Target, a phage tail assembly chaperone from the Bacillus subtilis group: MAVRKIEIKKSYEEVEIGDSIYKIPFDDDSLKKYESFSKEYYAAVKKLEKVNVNNASDKQLEQLELENERLTKQAIEMFLGEGTYSHIYEQAGRSVFVVAEIVFSLLEVVEEKFQDFQNRGKKYYTK

Starting binder, a nanobody (VHH): QVQLVESGGGSAQPGGSLRLSCAVSGSIYIIFRMGWFRQAPGKQRELVARISKRGDRINYADSVKGRFTISRDNGWNTVYLQSNSLKPEDSAVYYCNVHGISRVIALPVEYWGQGTQVTVSS

Backbone model:
């Protein structure tokens, strides 16, 4: 009887950002952590948007900038690893909008991978 | 401020069609993704259709494949849902959903529309 080959898919994604390649782990524990974090991230951002920026003082706008940096660093280091934020910021030309696009791309990678697992589960358990 | 203006909801007969529209305006830096979710009474909100900025990533719920078509305008600020062959089971409040970056806070953001009712006669 011939030996069947069973392919083992990678449990990580590699992403190139600037001059570096990062591994984002997608084992079961990591996926649960990412799902929880993504929900917490969007909840925090929603709170920031409730601040009436049309009437905000200069100090309130400065506080929004500090919270932007905190949330941005938190998101980047959650997916790419502790200590990675400073390098990403420099690679982004120290531009908060470029960094925000990177954060969105990371959130999208995680969401797509999570959807892939949900769709695979549906195929196996629901006919 | 970012506004989502939904239109095109209403009543239809079984087998009929409706075209939903959602226009995004305001202080948004970039929109990466737009889509439609729906929620019937007593049920959880579910994805109906989603389209990426480039149009190369389109997702449909299994229950609407072949009947609904999501599309966008050239300016990438309006998303459409062409809903054909409508069934009573399609009756729900339909919500526009937008992911992008706010120009004001410079962070990834998610916006939801107010919802538009779609009712298909039983």
């Amino acid at each position: 009887m011939a030996v069947r080959k069973i392919e083992i898919k990678k449990s990580y994604e590699e992403v190139e950002i600037g001059d570096s390649i990062y591994k984002i782990p997608f084992d079961d524990d990591s996926l649960k952590k990412y799902e929880s974090f993504s929900k917490e991230y969007y909840a925090a951002v929603k709170k920031l948007e409730k601040v009436n920026v049309n009437n905000a003082s200069d100090k309130q706008l400065e506080q929004l900038e500090l919270e932007n940096e905190r949330l941005t660093k938190q998101a980047i280091e959650m997916f790419l690893g502790e200590g990675t934020y400073s390098h990403i910021y420099e690679q982004a030309g120290r531009s908060v909008f470029v960094v925000a696009e990177i954060v969105f791309s990371l959130l999208e990678v995680v969401e797509e991978k999570f959807q892939d697992f949900q769709n695979r589960g549906k195929k196996y358990y629901t006919k | 401020q970012v506004q989502l203006v939904e239109s095109g909801g209403g009543s239809a007969q079984p087998g009929g069609s409706l075209r939903l529209s959602c226009a995004v305006s305001g202080s948004i830096y970039i929109i990466f993704r737009m889509g439609w979710f729906r929620q019937a009474p007593g049920k959880q909100r579910e994805l109906v259709a989603r389209i990426s900025k480039r149009g190369d990533r389109i997702n449909y719920a299994d229950s609407v494949k072949g009947r609904f078509t999501i599309s966008r305008d050239n300016g990438w600020n309006t998303v459409y849902l062409q809903s054909n062959s409508l069934k009573p089971e399609d009756s729900a409040v339909y919500y526009c959903n937008v992911h992008g970056i706010s120009r004001v806070i410079a962070l990834p953001v998610e916006y939801w529309g107010q919802g538009t009712q779609v009712t298909v006669s039983s």

The site lies on the target's helices. It includes aromatic residues (Tyr41, Tyr42, Phe97, Phe104), aliphatic ones such as Val45 and Leu48, the polar Asn68, and several glutamates (Glu49, Glu101, Glu108, Glu111, Glu112). Numbering runs sequentially along each chain, without an antibody scheme. All structures and outcomes here are computed predictions, with no binding measurements behind them. Each candidate makes one edit to the baseline, the best design so far.

## Candidate 1: Ala106

Q: How does valine in place of the binder's Ala106, in CDR3, stack up against the baseline on predicted binding?

A: Behind it. Both residues rest against target Val96 and Phe97 and make a backbone hydrogen bond to target Asn68. The contacts don't explain the loss, though a branched side chain may crowd this spot.

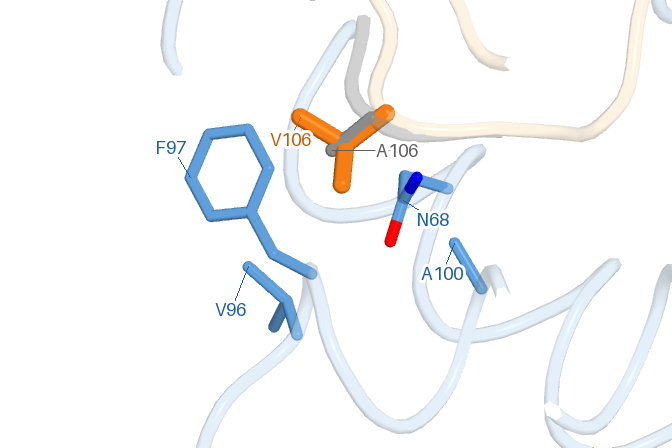
Valine (orange) in place of Ala106 (gray), with target Asn68, Val96, Phe97 and Ala100 (blue). Each close-up shows one of several predicted models, with close polar atoms joined by dashes; the text goes by what most predictions agree on, which may be fewer bonds.

## Candidate 2: Tyr29

Q: Is aspartate in place of the binder's Tyr29, in CDR1, predicted to help or harm binding?

A: It harms it greatly. Tyrosine lies against target Phe97 and Glu101, whereas aspartate only grazes Phe97. Removing a ring and putting negative charge near a glutamate probably both cost something, despite a new salt bridge between binder Glu46 and target Lys122.

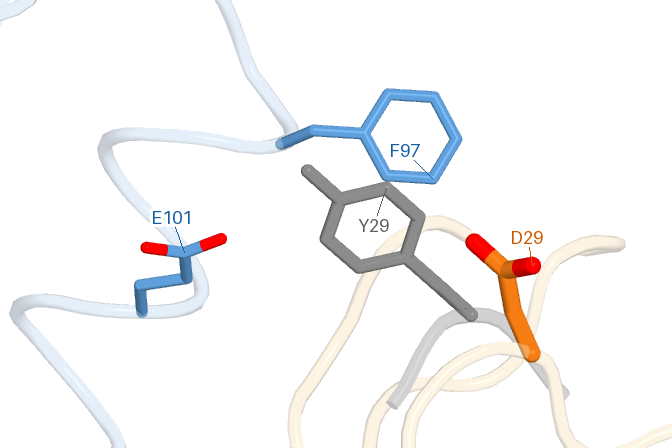
Aspartate in place of Tyr29, with target Phe97 and Glu101.

## Candidate 3: Pro108

Q: Is valine in place of the binder's Pro108, in CDR3, expected to enhance affinity, reduce it or be neutral?

A: Enhance it. Valine keeps proline's contacts with target Tyr41, Val103, Phe104 and Leu107, trades Ala100 for Tyr42, and adds a backbone hydrogen bond to Tyr41. Unlike proline, it has a backbone NH, so it may anchor the loop better while still filling this hydrophobic patch. The edit joins the baseline.

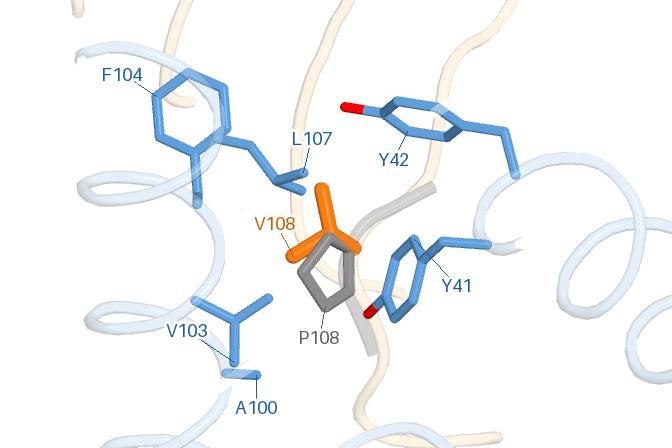
Valine in place of Pro108, with target Tyr41, Tyr42, Ala100, Val103, Phe104 and Leu107.

## Candidate 4: Ile105

Q: Does valine in place of the binder's Ile105, in CDR3, show enhanced predicted affinity over the baseline?

A: No, comparable. The side chain shifts from target Leu64 to Leu48 and Glu49, while the backbone hydrogen bond to target Asn68 survives. Either branched hydrophobic residue seems adequate, and isoleucine stays.

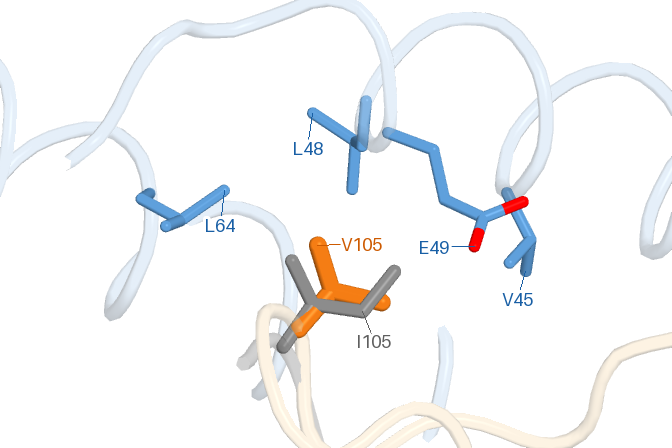
Valine in place of Ile105, with target Val45, Leu48, Glu49 and Leu64.

## Candidate 5: Glu110

Q: Claim: phenylalanine in place of the binder's Glu110, in CDR3, improves predicted binding. Agree or disagree?

A: Disagree; it is predicted to bind worse. Both residues lean on target Tyr42. Binder His99 gains a hydrogen bond to that tyrosine, but binder Arg33 and Ile101 lose contact with target Phe104 and Phe97, respectively. The ring may unsettle more packing than it adds.

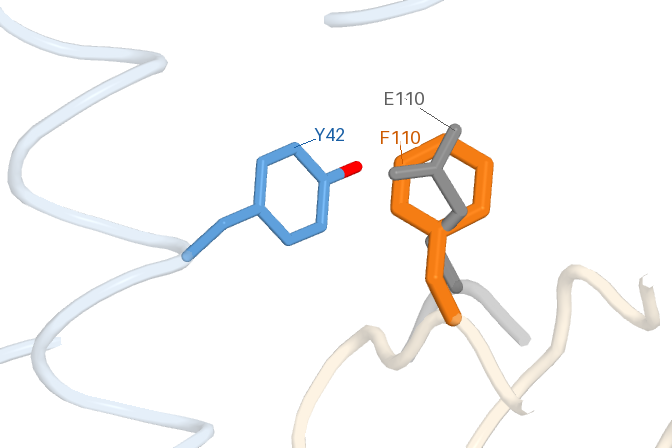
Phenylalanine in place of Glu110, with target Tyr42.

## Candidate 6: Ile101

Q: Where does valine in place of the binder's Ile101, in CDR3, stand against the baseline on modelled binding?

A: Roughly level. The shorter side chain no longer reaches target Glu101 but still meets Phe97 and Ala100, suggesting that the hydrophobic contacts matter more. Isoleucine is retained.

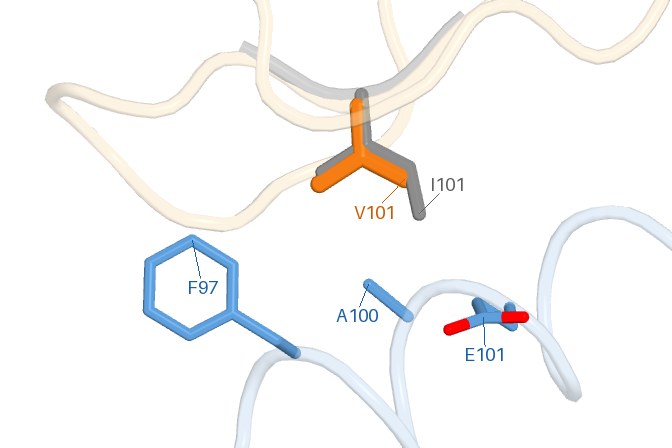
Valine in place of Ile101, with target Phe97, Ala100 and Glu101.

## Candidate 7: Leu107

Q: Does phenylalanine in place of the binder's Leu107, in CDR3, help or harm predicted binding?

A: It harms it badly. Leucine nestles among target Val45, Asn68 and Leu71. Phenylalanine swaps Leu71 for Leu48, and binder Ile105 loses its backbone hydrogen bond to Asn68. The larger, rigid ring probably pushes the loop out of position.

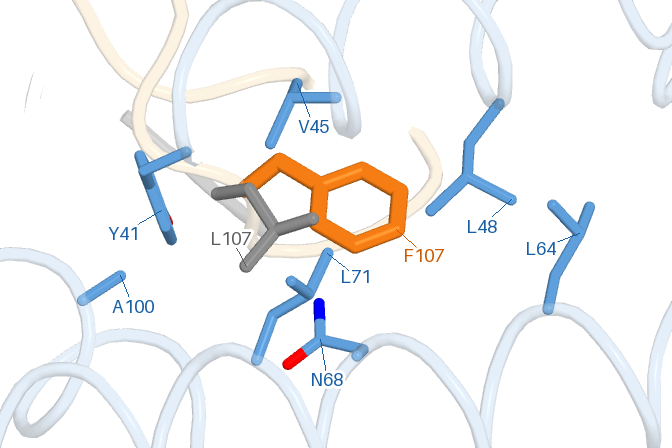
Phenylalanine in place of Leu107, with target Tyr41, Val45, Leu48, Leu64, Asn68, Leu71 and Ala100.

## Candidate 8: Ser102

Q: Would you class glycine in place of the binder's Ser102, in CDR3, as affinity-enhancing, affinity-reducing or neutral in the model?

A: Affinity-reducing. Serine only brushes target Glu49 and Phe97, and glycine only Phe97, so little direct contact is lost. However, binder Ile105 again loses its hydrogen bond to target Asn68. Glycine's flexibility may loosen the loop.

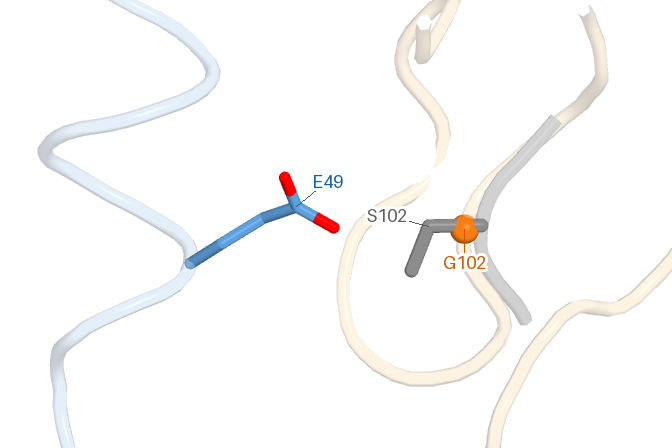
Glycine in place of Ser102, with target Glu49.

## Candidate 9: Phe32

Q: Does leucine in place of the binder's Phe32, in CDR1, raise predicted affinity above the baseline?

A: Yes, it does. Phenylalanine touches target Glu101 and Phe104, while leucine touches only Phe104, and binder Lys53 in CDR2 now forms a salt bridge with Glu101. Removing the ring plausibly leaves the glutamate more room for polar partners. The baseline now carries Leu32 and Val108.

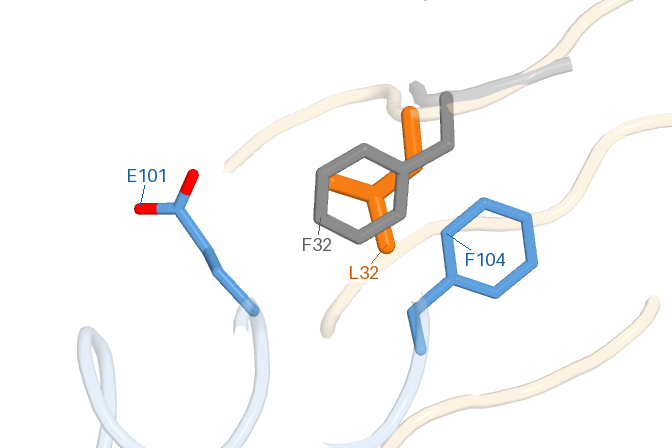
Leucine in place of Phe32, with target Glu101 and Phe104.

## Candidate 10: Ile30

Q: Claim: arginine in place of the binder's Ile30, in CDR1, makes a better predicted binder. Agree or disagree?

A: Disagree; it's about equal. Isoleucine hardly reaches target Glu101, whereas arginine lies against it and forms a salt bridge. Binder Lys53 loses its own bridge to that glutamate, so one pairing appears simply to replace another. Isoleucine stays.

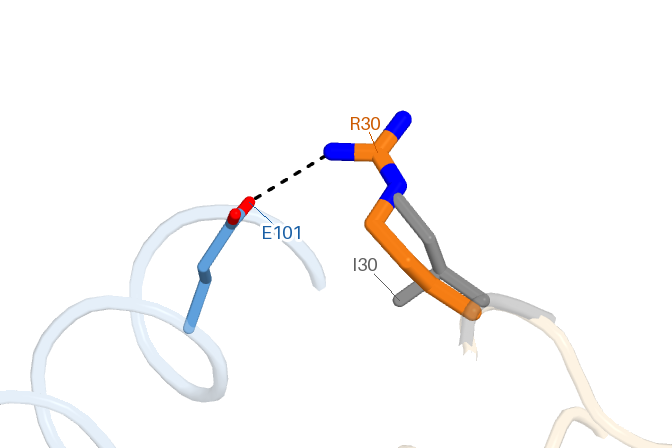
Arginine in place of Ile30, with target Glu101.

## Candidate 11: Leu32

Q: How does asparagine in place of the binder's Leu32 compare with the baseline on computed binding?

A: Roughly level. Asparagine is similar in size and keeps the contact with target Phe104. The position apparently accepts a neutral polar side chain as readily as a hydrophobic one. Leucine remains.

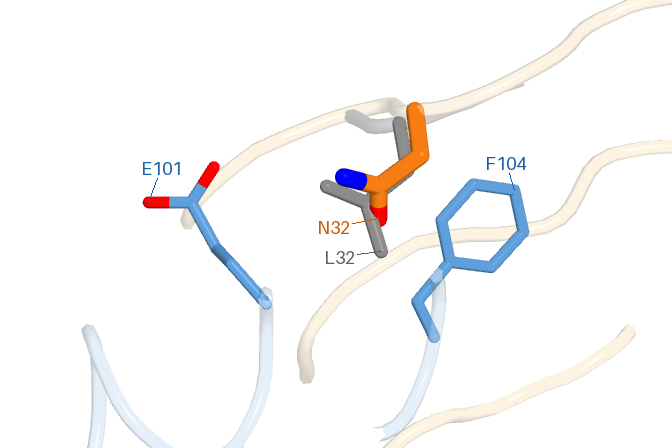
Asparagine in place of Leu32, with target Glu101 and Phe104.

## Candidate 12: Leu107

Q: Plainly, is tyrosine in place of the binder's Leu107 expected to help or harm binding?

A: Harm it, by a wide margin. Tyrosine keeps target Val45 and Asn68 but loses Leu71, and the backbone hydrogen bond from binder Ile105 to Asn68 disappears. Phenylalanine lost the same two interactions, which suggests that this space fits leucine but not an aromatic ring.

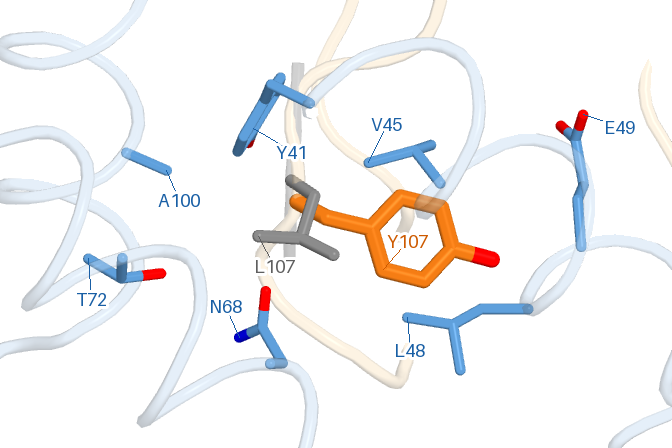
Tyrosine in place of Leu107, with target Tyr41, Val45, Leu48, Glu49, Asn68, Thr72 and Ala100.

## Candidate 13: Arg33

Q: Is methionine in place of the binder's Arg33, in CDR1, predicted to be affinity-enhancing, affinity-reducing or neutral?

A: Affinity-reducing. Methionine preserves the contact with target Phe104 but cannot make arginine's salt bridges to target Glu108 and Glu111. Binder Lys53 also parts from target Glu101. This acidic stretch seems to need positive charge as well as a long side chain.

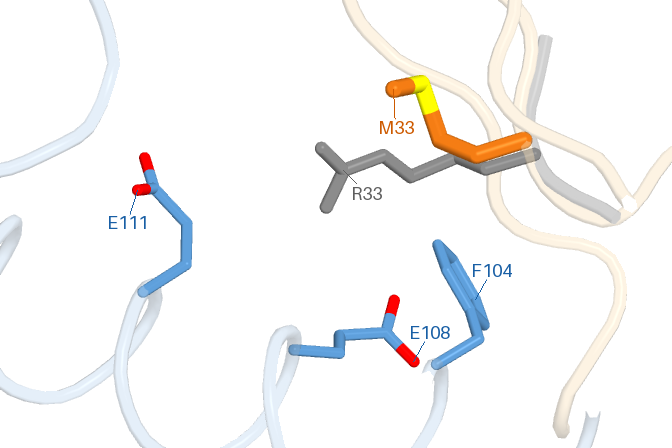
Methionine in place of Arg33, with target Phe104, Glu108 and Glu111.

## Candidate 14: Arg103

Q: Does lysine in place of the binder's Arg103, in CDR3, enhance modelled affinity?

A: No, it is comparable. Both residues are positively charged and merely skim target Phe97, so the interface has little to distinguish them by. Arginine is kept.

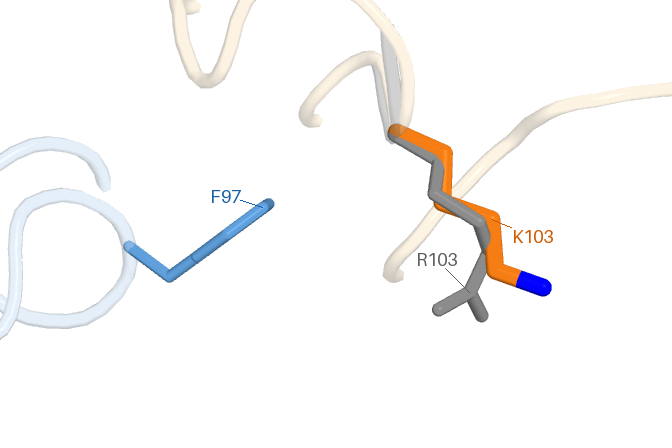
Lysine in place of Arg103, with target Phe97.

## Candidate 15: Ala106

Q: Claim: glycine in place of the binder's Ala106 beats the baseline on predicted binding. Agree or disagree?

A: Disagree; it's about equal. Glycine gives up alanine's contact with target Phe97 but makes a backbone hydrogen bond to target Asn68, which alanine lacks in this baseline. Given valine's earlier result, the position seems to suit small residues. Alanine stays.

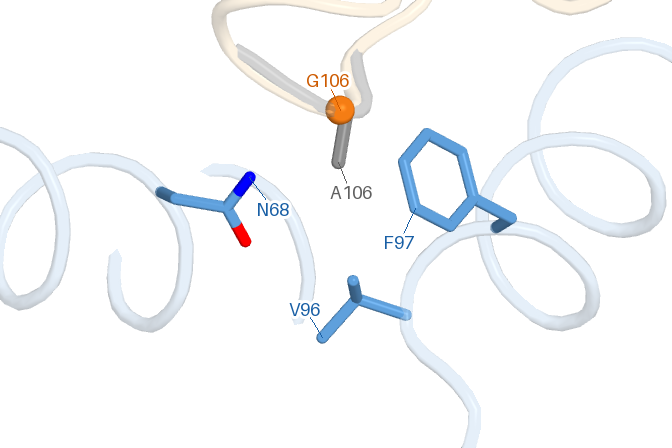
Glycine in place of Ala106, with target Asn68, Val96 and Phe97.

## Candidate 16: Ile30

Q: How does asparagine in place of the binder's Ile30 stack up on predicted binding?

A: Roughly level with the baseline. Asparagine turns a glancing contact with target Glu101 into a hydrogen bond, but binder Lys53 loses its salt bridge there. As with arginine, the glutamate seems to exchange partners without net gain, and the edit is not kept.

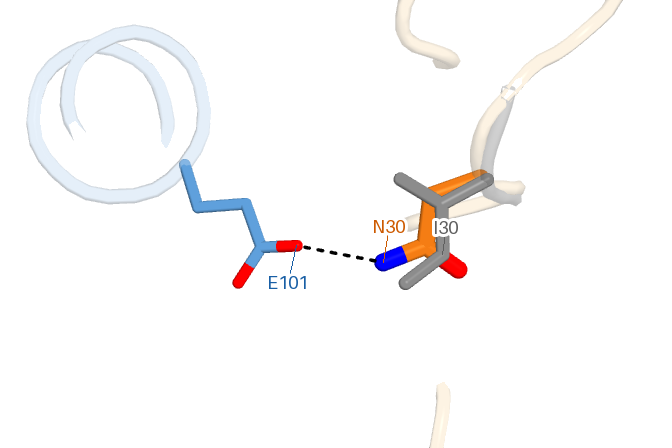
Asparagine in place of Ile30, with target Glu101.

## Candidate 17: Leu32

Q: Does aspartate in place of the binder's Leu32 help or harm computed binding?

A: It harms it severely. Aspartate still touches target Phe104, but binder Lys53 loses its bridge to target Glu101, and binder Ile101 leaves target Phe97. Since the similarly shaped asparagine is tolerated, the likely cause is negative charge beside the target's glutamates.

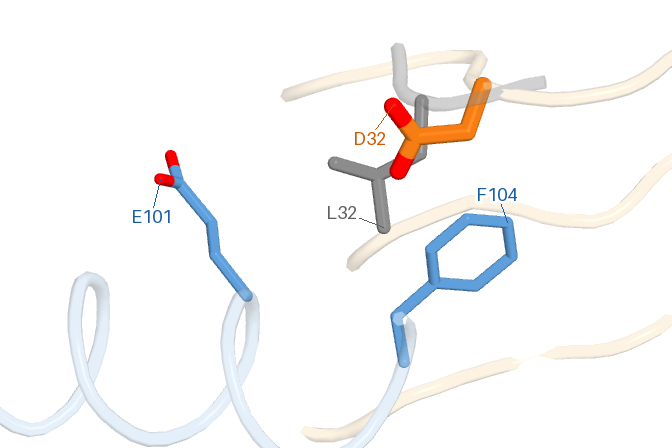
Aspartate in place of Leu32, with target Glu101 and Phe104.

## Candidate 18: His99

Q: Does the model class leucine in place of the binder's His99, in CDR3, as affinity-enhancing, affinity-reducing or neutral?

A: Affinity-reducing. Both residues sit against target Tyr42 and Phe104, but only histidine hydrogen-bonds to Tyr42. Binder Arg33 also loses target Phe104, and binder Lys53 loses target Glu101. A new hydrogen bond from binder Ser102 to target Glu49 apparently cannot compensate.

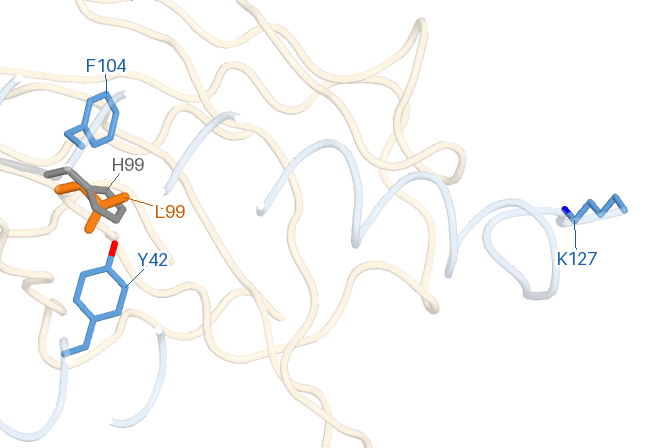
Leucine in place of His99, with target Tyr42, Phe104 and Lys127.

## The resulting design

The best design overall has valine in place of Pro108 and leucine in place of Phe32. It is predicted to bind far better than the start, and its interface is modelled with confidence.

Final sequence: QVQLVESGGGSAQPGGSLRLSCAVSGSIYIILRMGWFRQAPGKQRELVARISKRGDRINYADSVKGRFTISRDNGWNTVYLQSNSLKPEDSAVYYCNVHGISRVIALVVEYWGQGTQVTVSS

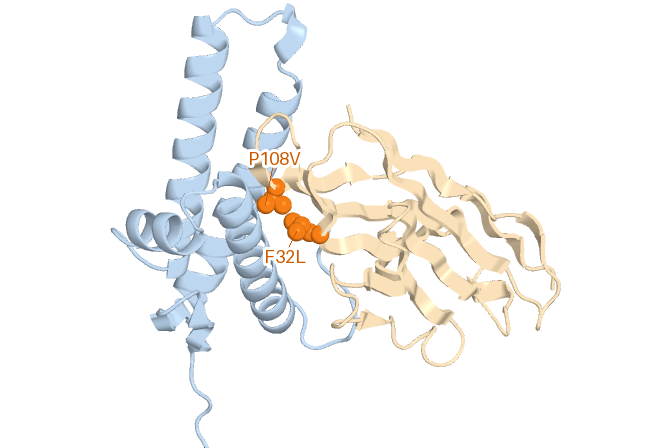
The final complex, with the target pale blue, the binder pale orange and the changed side chains as orange spheres.

## What this target wants

The predictions favor a CDR3 that lays modestly sized hydrophobic side chains against the helices. Binder position 108 prefers valine to proline, with a backbone hydrogen bond to target Tyr41. Position 107 favors leucine, positions 101 and 105 accept isoleucine or valine, and 106 takes alanine or glycine. Binder His99 supplies both packing and a hydrogen bond at target Tyr42.

In CDR1, the predictions favor keeping Tyr29 against target Phe97 and a medium, uncharged residue at 32 against target Phe104. They also favor binder Arg33 facing target Glu108 and Glu111. Binder Arg50, Lys53 and Arg57 add salt bridges to the same acidic stretch, though none is edited here. Binder positions 30 and 103 tolerate the substitutions tried.

The predictions argue against aspartate at binder positions 29 and 32, aromatic rings at 107, phenylalanine at 110, valine at 106 and glycine at 102. Every candidate that breaks the backbone hydrogen bond between binder Ile105 and target Asn68 is predicted to bind worse, so that part of the loop looks worth preserving.